# Substitutions at a nanobody interface with a HalOD1 output domain

An aspartate places a negative charge beside an otherwise nonpolar patch of valine, alanine and leucine on the target, a HalOD1 output domain-containing protein from Halobaculum sp. DT92. The binder is a 124-residue nanobody. All structures and binding effects described here come from prediction rather than experiment.

Target sequence: MIVPNGGHGTRERLRTPPAHAGEVVRCDPADPDTVVDAVVEAVARASGTEPLALSPLVGVVDPDALGAVLRVATSDSTISFRYHGHDVTVRGDGRVAASDPGA

Starting nanobody: QVQLVESGGSLVQPGGSLRLSCAASGRTSGVKVIGWFRQAPGKEREFVAAIVLEEEILNYADSAKGRFTLSRDNTKNTVYLQMNSLKPDDTAVYYCAAALSIEGVFSPDGYNYWGQGTQVTVSS

Predicted starting complex, target first:
Amino acid sequence: MIVPNGGHGTRERLRTPPAHAGEVVRCDPADPDTVVDAVVEAVARASGTEPLALSPLVGVVDPDALGAVLRVATSDSTISFRYHGHDVTVRGDGRVAASDPGA
Amino acid sequence: QVQLVESGGSLVQPGGSLRLSCAASGRTSGVKVIGWFRQAPGKEREFVAAIVLEEEILNYADSAKGRFTLSRDNTKNTVYLQMNSLKPDDTAVYYCAAALSIEGVFSPDGYNYWGQGTQVTVSS
Repeated sequence: MIVPNGGHGTRERLRTPPAHAGEVVRCDPADPDTVVDAVVEAVARASGTEPLALSPLVGVVDPDALGAVLRVATSDSTISFRYHGHDVTVRGDGRVAASDPGA
Repeated sequence: QVQLVESGGSLVQPGGSLRLSCAASGRTSGVKVIGWFRQAPGKEREFVAAIVLEEEILNYADSAKGRFTLSRDNTKNTVYLQMNSLKPDDTAVYYCAAALSIEGVFSPDGYNYWGQGTQVTVSS
């Protein structure tokens, strides 16, 4: 059952929700699979696209290079790269967000 | 074997902007990271920002987040640091550095080659 919040069209059945750039997704930066999942989810939310419809992350950024940076990142670090037309940020404390293109 | 030349350091007022350039020359094919560090008088050299060149993974210290932006000129082996909303605490000598591996990206000890530095002074 859906209880809307301020007329957002908060129905949670099969409709694609409105895009929400900048929404934080959490990951464990020590676990690369959680990082990949969070990146894909953040961009899916920012673009209003289903995760399976996005280009695979591995085709855009070398996961070994991303993992190498994250292994040495501190909680204060911010790591960025481009994916699916968005700037993705990953913080060393596990916060992942995607911005609108050009933001 | 890798030479790095910084430029763009200047005196600016608080709230101002500067763009620093780091031009790399010599045997650059093995360089994986270009980083920016800074050193204020009496302090240790500290990480500011770095780019993993092939993947264009950008890395920022918390003090630089939201104010500083890395970019590169694909045709010139040049990396830029755009610095906006400058504060007196940003006053330092800024150094460009090159690393042959990614694992040391956040530490001065991970960098193999260093430029001479360019002075940035933020003062009213």

Numbering is sequential along each chain and follows no antibody scheme. Initially, the nanobody's CDR2 loop meets target V61, D62, A65 and L66 and pairs with a strand at S80, while CDR3 covers the helical surface around V69. Each step modifies the parent, the best design so far, and all substitutions are in the nanobody.

## 1. I57V and V105Y

I57 in CDR2 rests against target V61, A65 and L66, and V105 in CDR3 grazes target V72. Predicted binding is much weaker, and the parent stays. No reliable pose emerges. Valine may underfill the nonpolar patch or tyrosine may crowd the helix, but the effects cannot be separated.

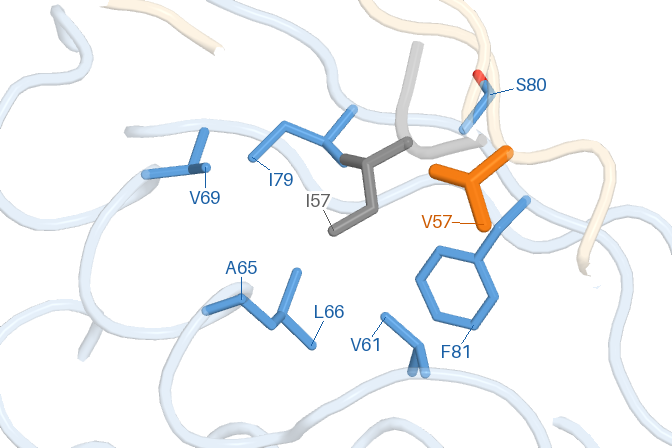
I57V near target V61, A65 and L66, with the old side chain gray, the new one orange and target residues blue. These views use one predicted model apiece and draw its polar contacts as dashes; a bond that most other predictions lack is treated as absent in the text.

## 2. I57M and N59S

I57 again starts on target V61, A65 and L66, while N59 in CDR2 only brushes target V69, T78 and I79. The variant outperforms the parent in silico and replaces it. M57 leaves V61 but reaches I79 and F81. S59 hydrogen-bonds to the T78 backbone, and the nanobody's Y60 loses its backbone bond to that residue. Longer nonpolar reach and a compact polar group could both contribute.

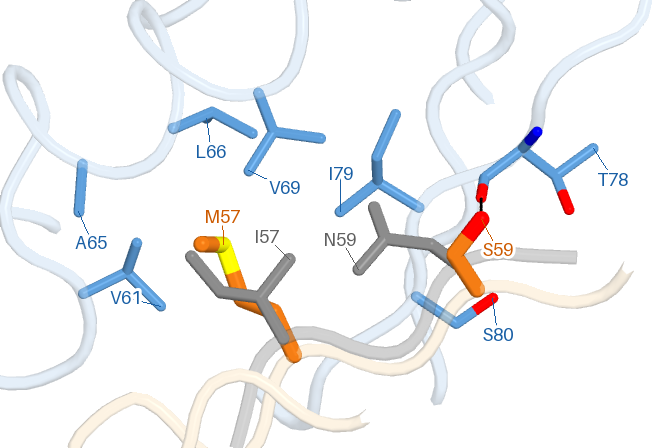
I57M and N59S with target A65, L66, T78 and I79.

## 3. E55S

E55 in CDR2 lies against target V61, D62 and A65, its charge close to that of D62. Serine is computed to be highly unfavorable and is not kept. The complex has no dependable model. Glutamate's packing may be worth more than relief from charge repulsion.

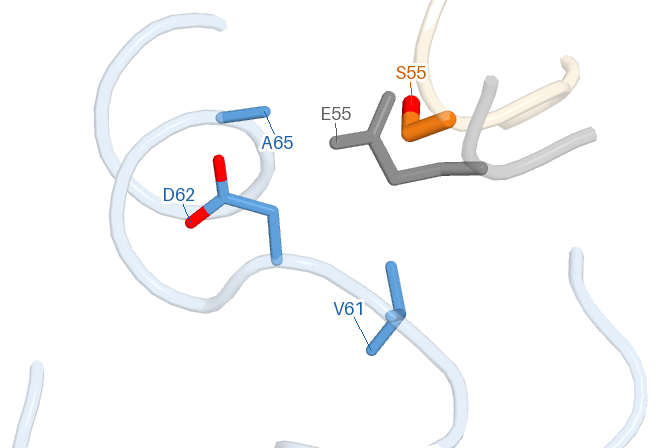
E55S beside target V61, D62 and A65.

## 4. V52F and L58V

In CDR2, V52 has marginal contact with target V69, and L58 forms a backbone hydrogen bond with target S80. The pair is expected to hurt binding severely, so the parent remains. The nanobody cannot be placed with confidence. A bulky ring at 52 or branching near the backbone at 58 might disturb the loop.

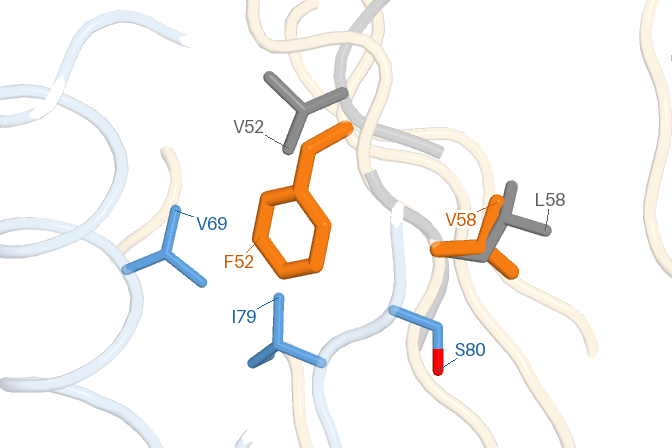
V52F and L58V with target V69, I79 and S80.

## 5. S59Y and V105T

S59 bonds to the backbone of target T78, while V105 skims target V69 and V72. This variant greatly underperforms in silico and is dropped. No credible pose is found. Tyrosine probably cannot fit where serine bonds, although the added polarity at 105 may also matter.

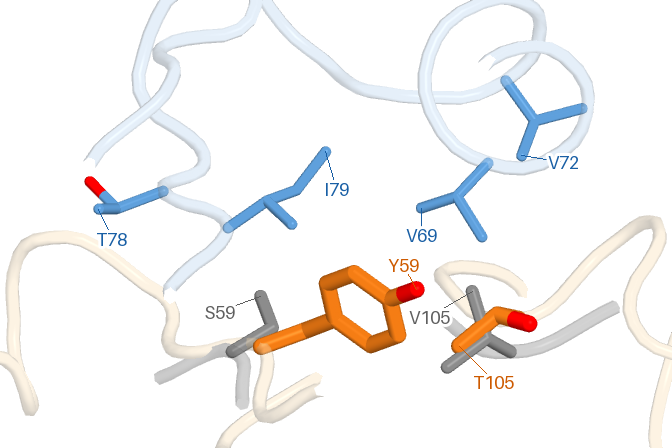
S59Y and V105T near target V69, V72, T78 and I79.

## 6. E56D and I102L

E56 in CDR2 lightly touches target S80 and F81, and I102 in CDR3 sits on target A65, A68 and V69. Predicted binding is stronger, and both substitutions enter the parent. Each new residue keeps its predecessor's partners, while the nanobody's F106 regains contact with target S77 and its K65 and E103 lose contacts. Leucine may fit the helix better, but the contacts do not single out either substitution.

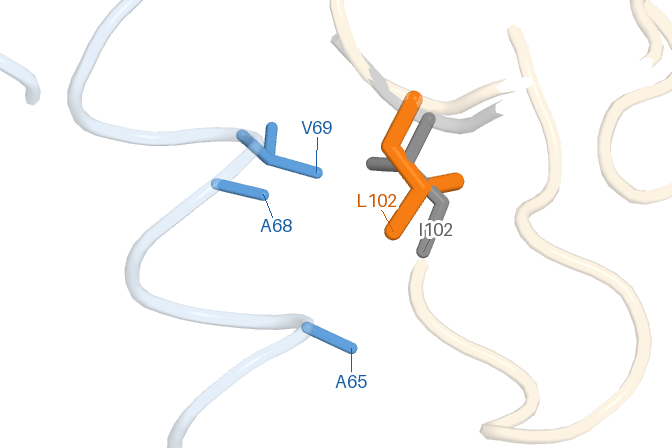
I102L against target A65, A68 and V69.

## 7. L58P and F106I

L58 pairs with the backbone of target S80, and F106 in CDR3 covers target V69, V72, A73 and S77. Together the substitutions are predicted to destabilize the complex greatly, and neither is retained. The binding geometry is uncertain. Proline lacks the amide hydrogen used in strand pairing, and isoleucine offers less surface than a ring, so either could be responsible.

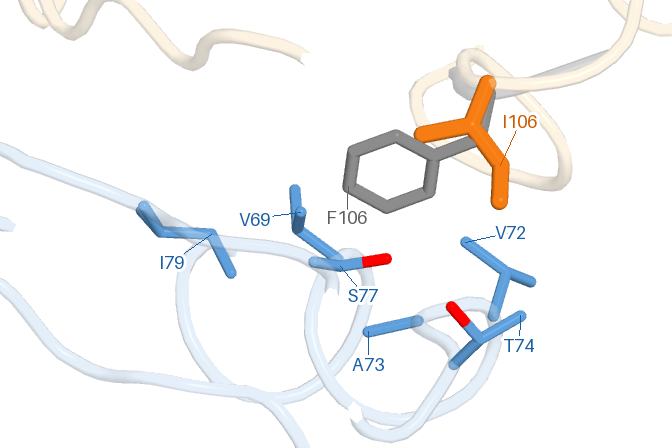
F106I, overlaid on the parent's pose, with target V69, V72, A73 and S77.

## 8. E55N and D56Q

E55 contacts target V61, D62 and A65, whereas D56 barely reaches target S80 and F81. Predicted binding is far weaker, leaving the parent in place. No reliable pose results. This agrees with step 3 in suggesting that a shorter, neutral residue serves position 55 poorly, though D56Q may share responsibility.

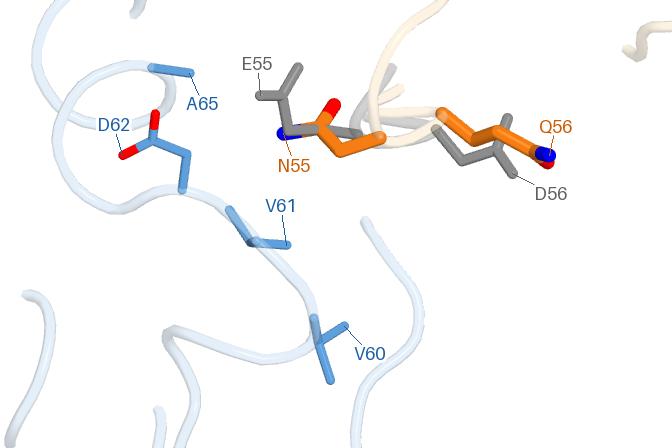
E55N and D56Q, overlaid on the parent's pose, near target V61, D62 and A65.

## 9. E55V

E55 still lies across target V61, D62 and A65. Valine is expected to hurt considerably and is discarded. The pose shifts, and V55 only grazes V61 and A65. The nanobody's M57 slides from V61, A65 and L66 to V69, and its E54 approaches the like charge of target D62. Glutamate's length may help hold CDR2 in position.

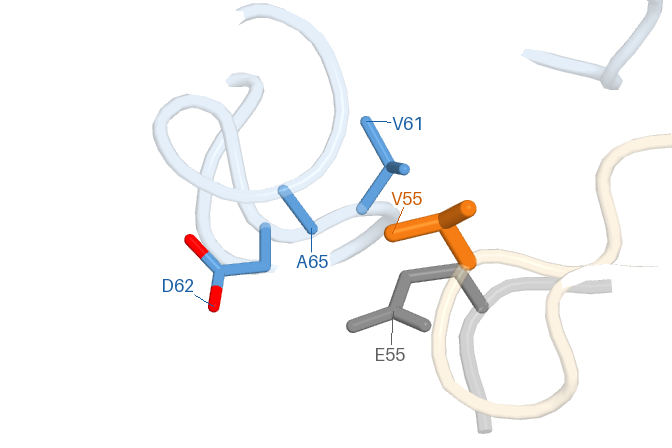
E55V with target V61, D62 and A65.

## 10. M57I

In this parent, M57 spans target V61, A65, L66, I79 and F81. The reversion is computed to be strongly unfavorable, so methionine stays. Isoleucine keeps V61, A65 and L66 but misses I79 and F81. The nanobody's S59 also loses its bond to T78, and L102 leaves V69. Reaching the strand appears important, which supports a role for methionine in step 2.

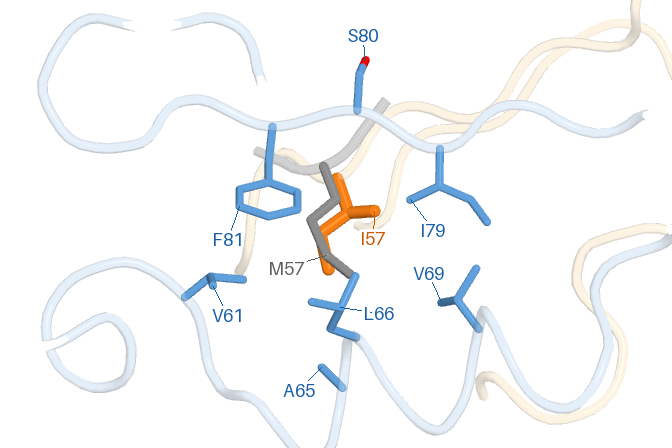
M57I among target V61, A65, L66, I79 and F81.

## 11. S59N and L102I

S59 bonds to the target T78 backbone, and L102 lies on target A65, A68 and V69. The double reversion underperforms by a wide margin in silico and is not adopted. N59 rests on I79 without serine's bond, I102 retains only A65, and the nanobody's M57 loses V61 and F81. Both loops seem less well seated, but neither substitution is isolated.

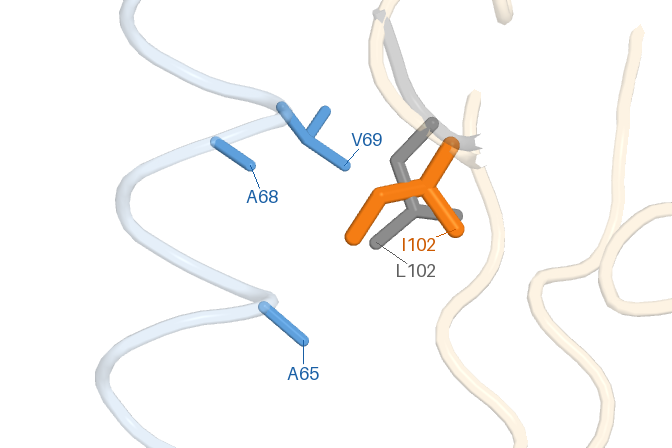
L102I facing target A65, A68 and V69.

## 12. M57L

M57 bridges target V61, A65 and L66 to strand residues I79 and F81. With leucine, predicted binding is weaker, and the parent is unchanged. L57 loses A65 but still reaches I79 and F81, which may explain why it costs less than isoleucine. Methionine's flexible, unbranched chain probably fits this space best.

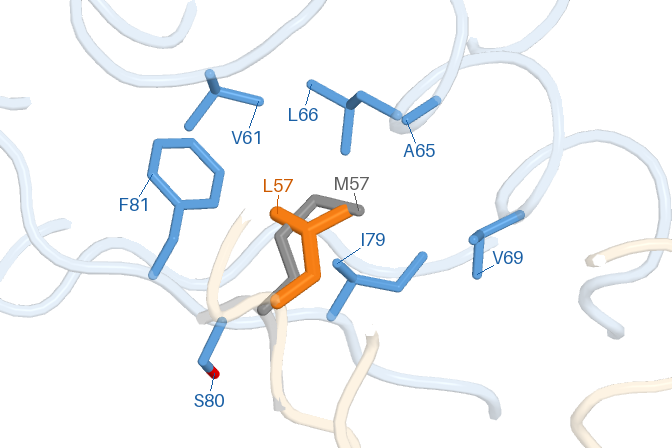
M57L between target V61, L66, I79 and F81.

## 13. F106W

F106 rests on target V69, V72, A73 and S77. Tryptophan is predicted to stabilize the complex and is carried forward. W106 has the same partners, and the nanobody's V105 now packs against V69, although M57 gives up V61 and A65. The larger ring system plausibly covers this mostly nonpolar surface more fully.

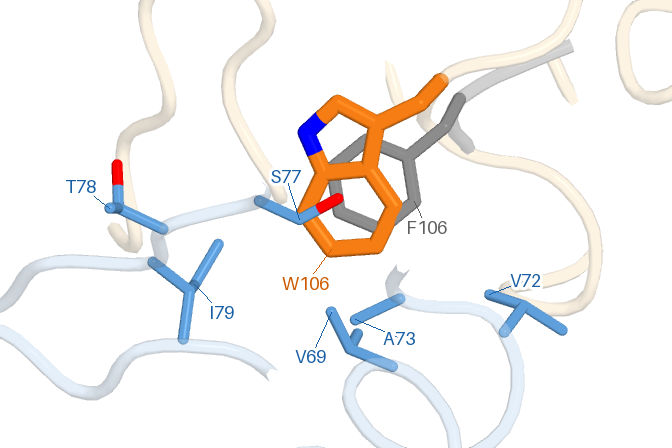
F106W over target V69, V72, A73 and S77.

## 14. S59H

S59 holds its hydrogen bond to the backbone of target T78. Histidine is computed to be very unfavorable and is set aside. No pose is well supported. Although histidine can form hydrogen bonds, its ring is probably too large this close to the strand.

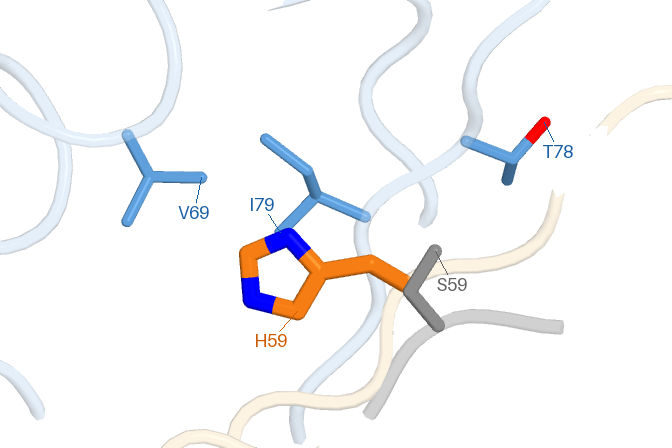
S59H near target V69, T78 and I79.

## 15. L58H

L58 meets target S80 through a backbone hydrogen bond. Predicted binding is essentially unchanged, so the parent keeps leucine. H58 preserves the bond and adds packing against S80. The main chain seems to matter more here than the side chain.

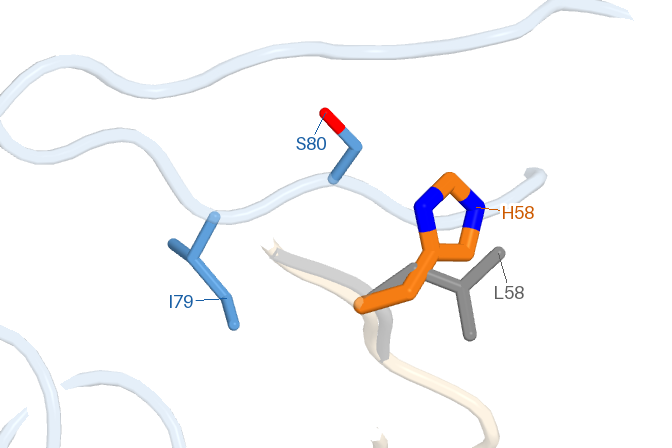
L58H alongside target I79 and S80.

## 16. S59G

S59 again begins bonded to the target T78 backbone. Glycine is expected to hurt substantially, and serine stays. G59 hardly touches T78 and I79, and the nanobody's L102 loses V69. Its Y60 recovers a backbone bond to T78, apparently without compensating. Small size alone seems insufficient, pointing to serine's hydroxyl, though glycine's flexibility may also cost.

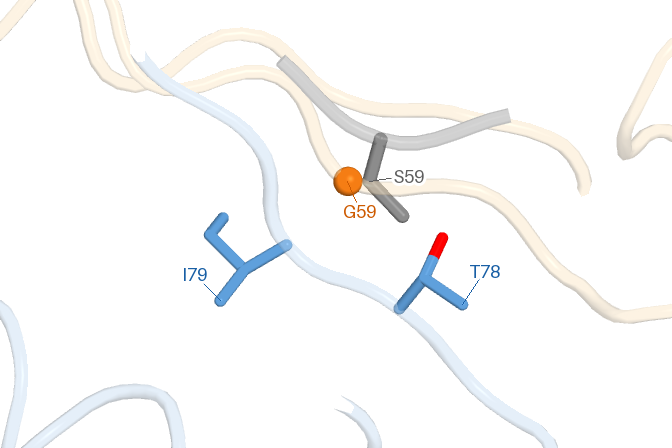
S59G beside target T78 and I79.

## 17. S59V and E103F

S59 bonds to target T78, while E103 in CDR3 just brushes target V72. The pair is predicted to destabilize the complex markedly and is not kept. V59 packs on V69 and I79 without the bond, F103 finds no stable contact, and the nanobody's L102 and V105 both leave V69. Losing the hydroxyl is a plausible cause, but E103F may contribute.

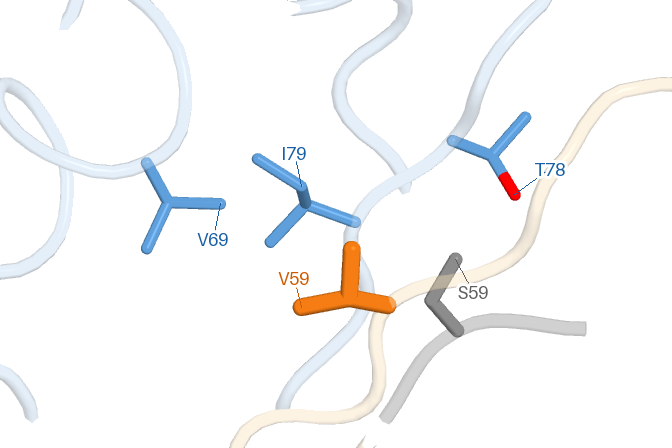
S59V with target V69, T78 and I79.

## The resulting design and what the target favors

The best design comes from step 13 and carries E56D, I57M, N59S, I102L and F106W. It far outperforms the starting nanobody in silico, and its interface is modelled with confidence.

Final nanobody: QVQLVESGGSLVQPGGSLRLSCAASGRTSGVKVIGWFRQAPGKEREFVAAIVLEEDMLSYADSAKGRFTLSRDNTKNTVYLQMNSLKPDDTAVYYCAAALSLEGVWSPDGYNYWGQGTQVTVSS

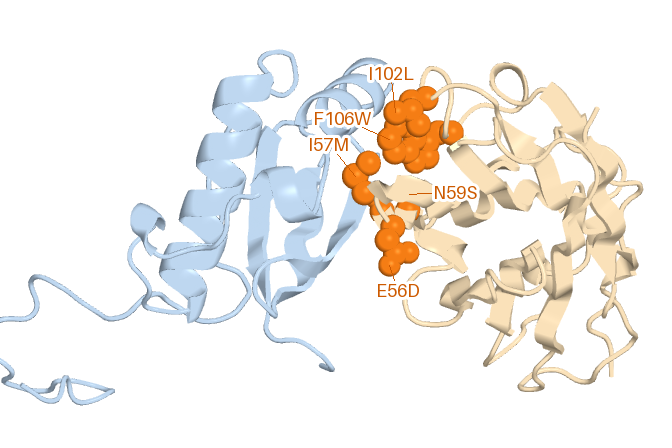
The whole final complex, with the target pale blue, the nanobody pale orange and side chains that differ from the start as orange spheres.

In CDR2, the predictions favor a long, flexible nonpolar residue at 57, with methionine reaching target L66, I79 and F81. Position 59 prefers serine, which is small and can bond to the target T78 backbone. Position 58 supplies a backbone bond to target S80 and accepts leucine or histidine. Glutamate is preferred at 55, packing on target V61 and A65 despite the nearby charge of D62.

In CDR3, the predictions favor nonpolar coverage of the target helix. Tryptophan at 106 lies over V69, V72, A73 and S77, and valine at 105 adds contact with V69. Leucine at 102 covers A65, A68 and V69, although its advantage over isoleucine is never tested alone.

The computed results argue against shortening residue 55 to remove its charge, using a branched residue at 57, and enlarging residue 59 or removing its hydroxyl. Proline at 58 and a smaller residue at 106 also warrant caution, though they are tested only together.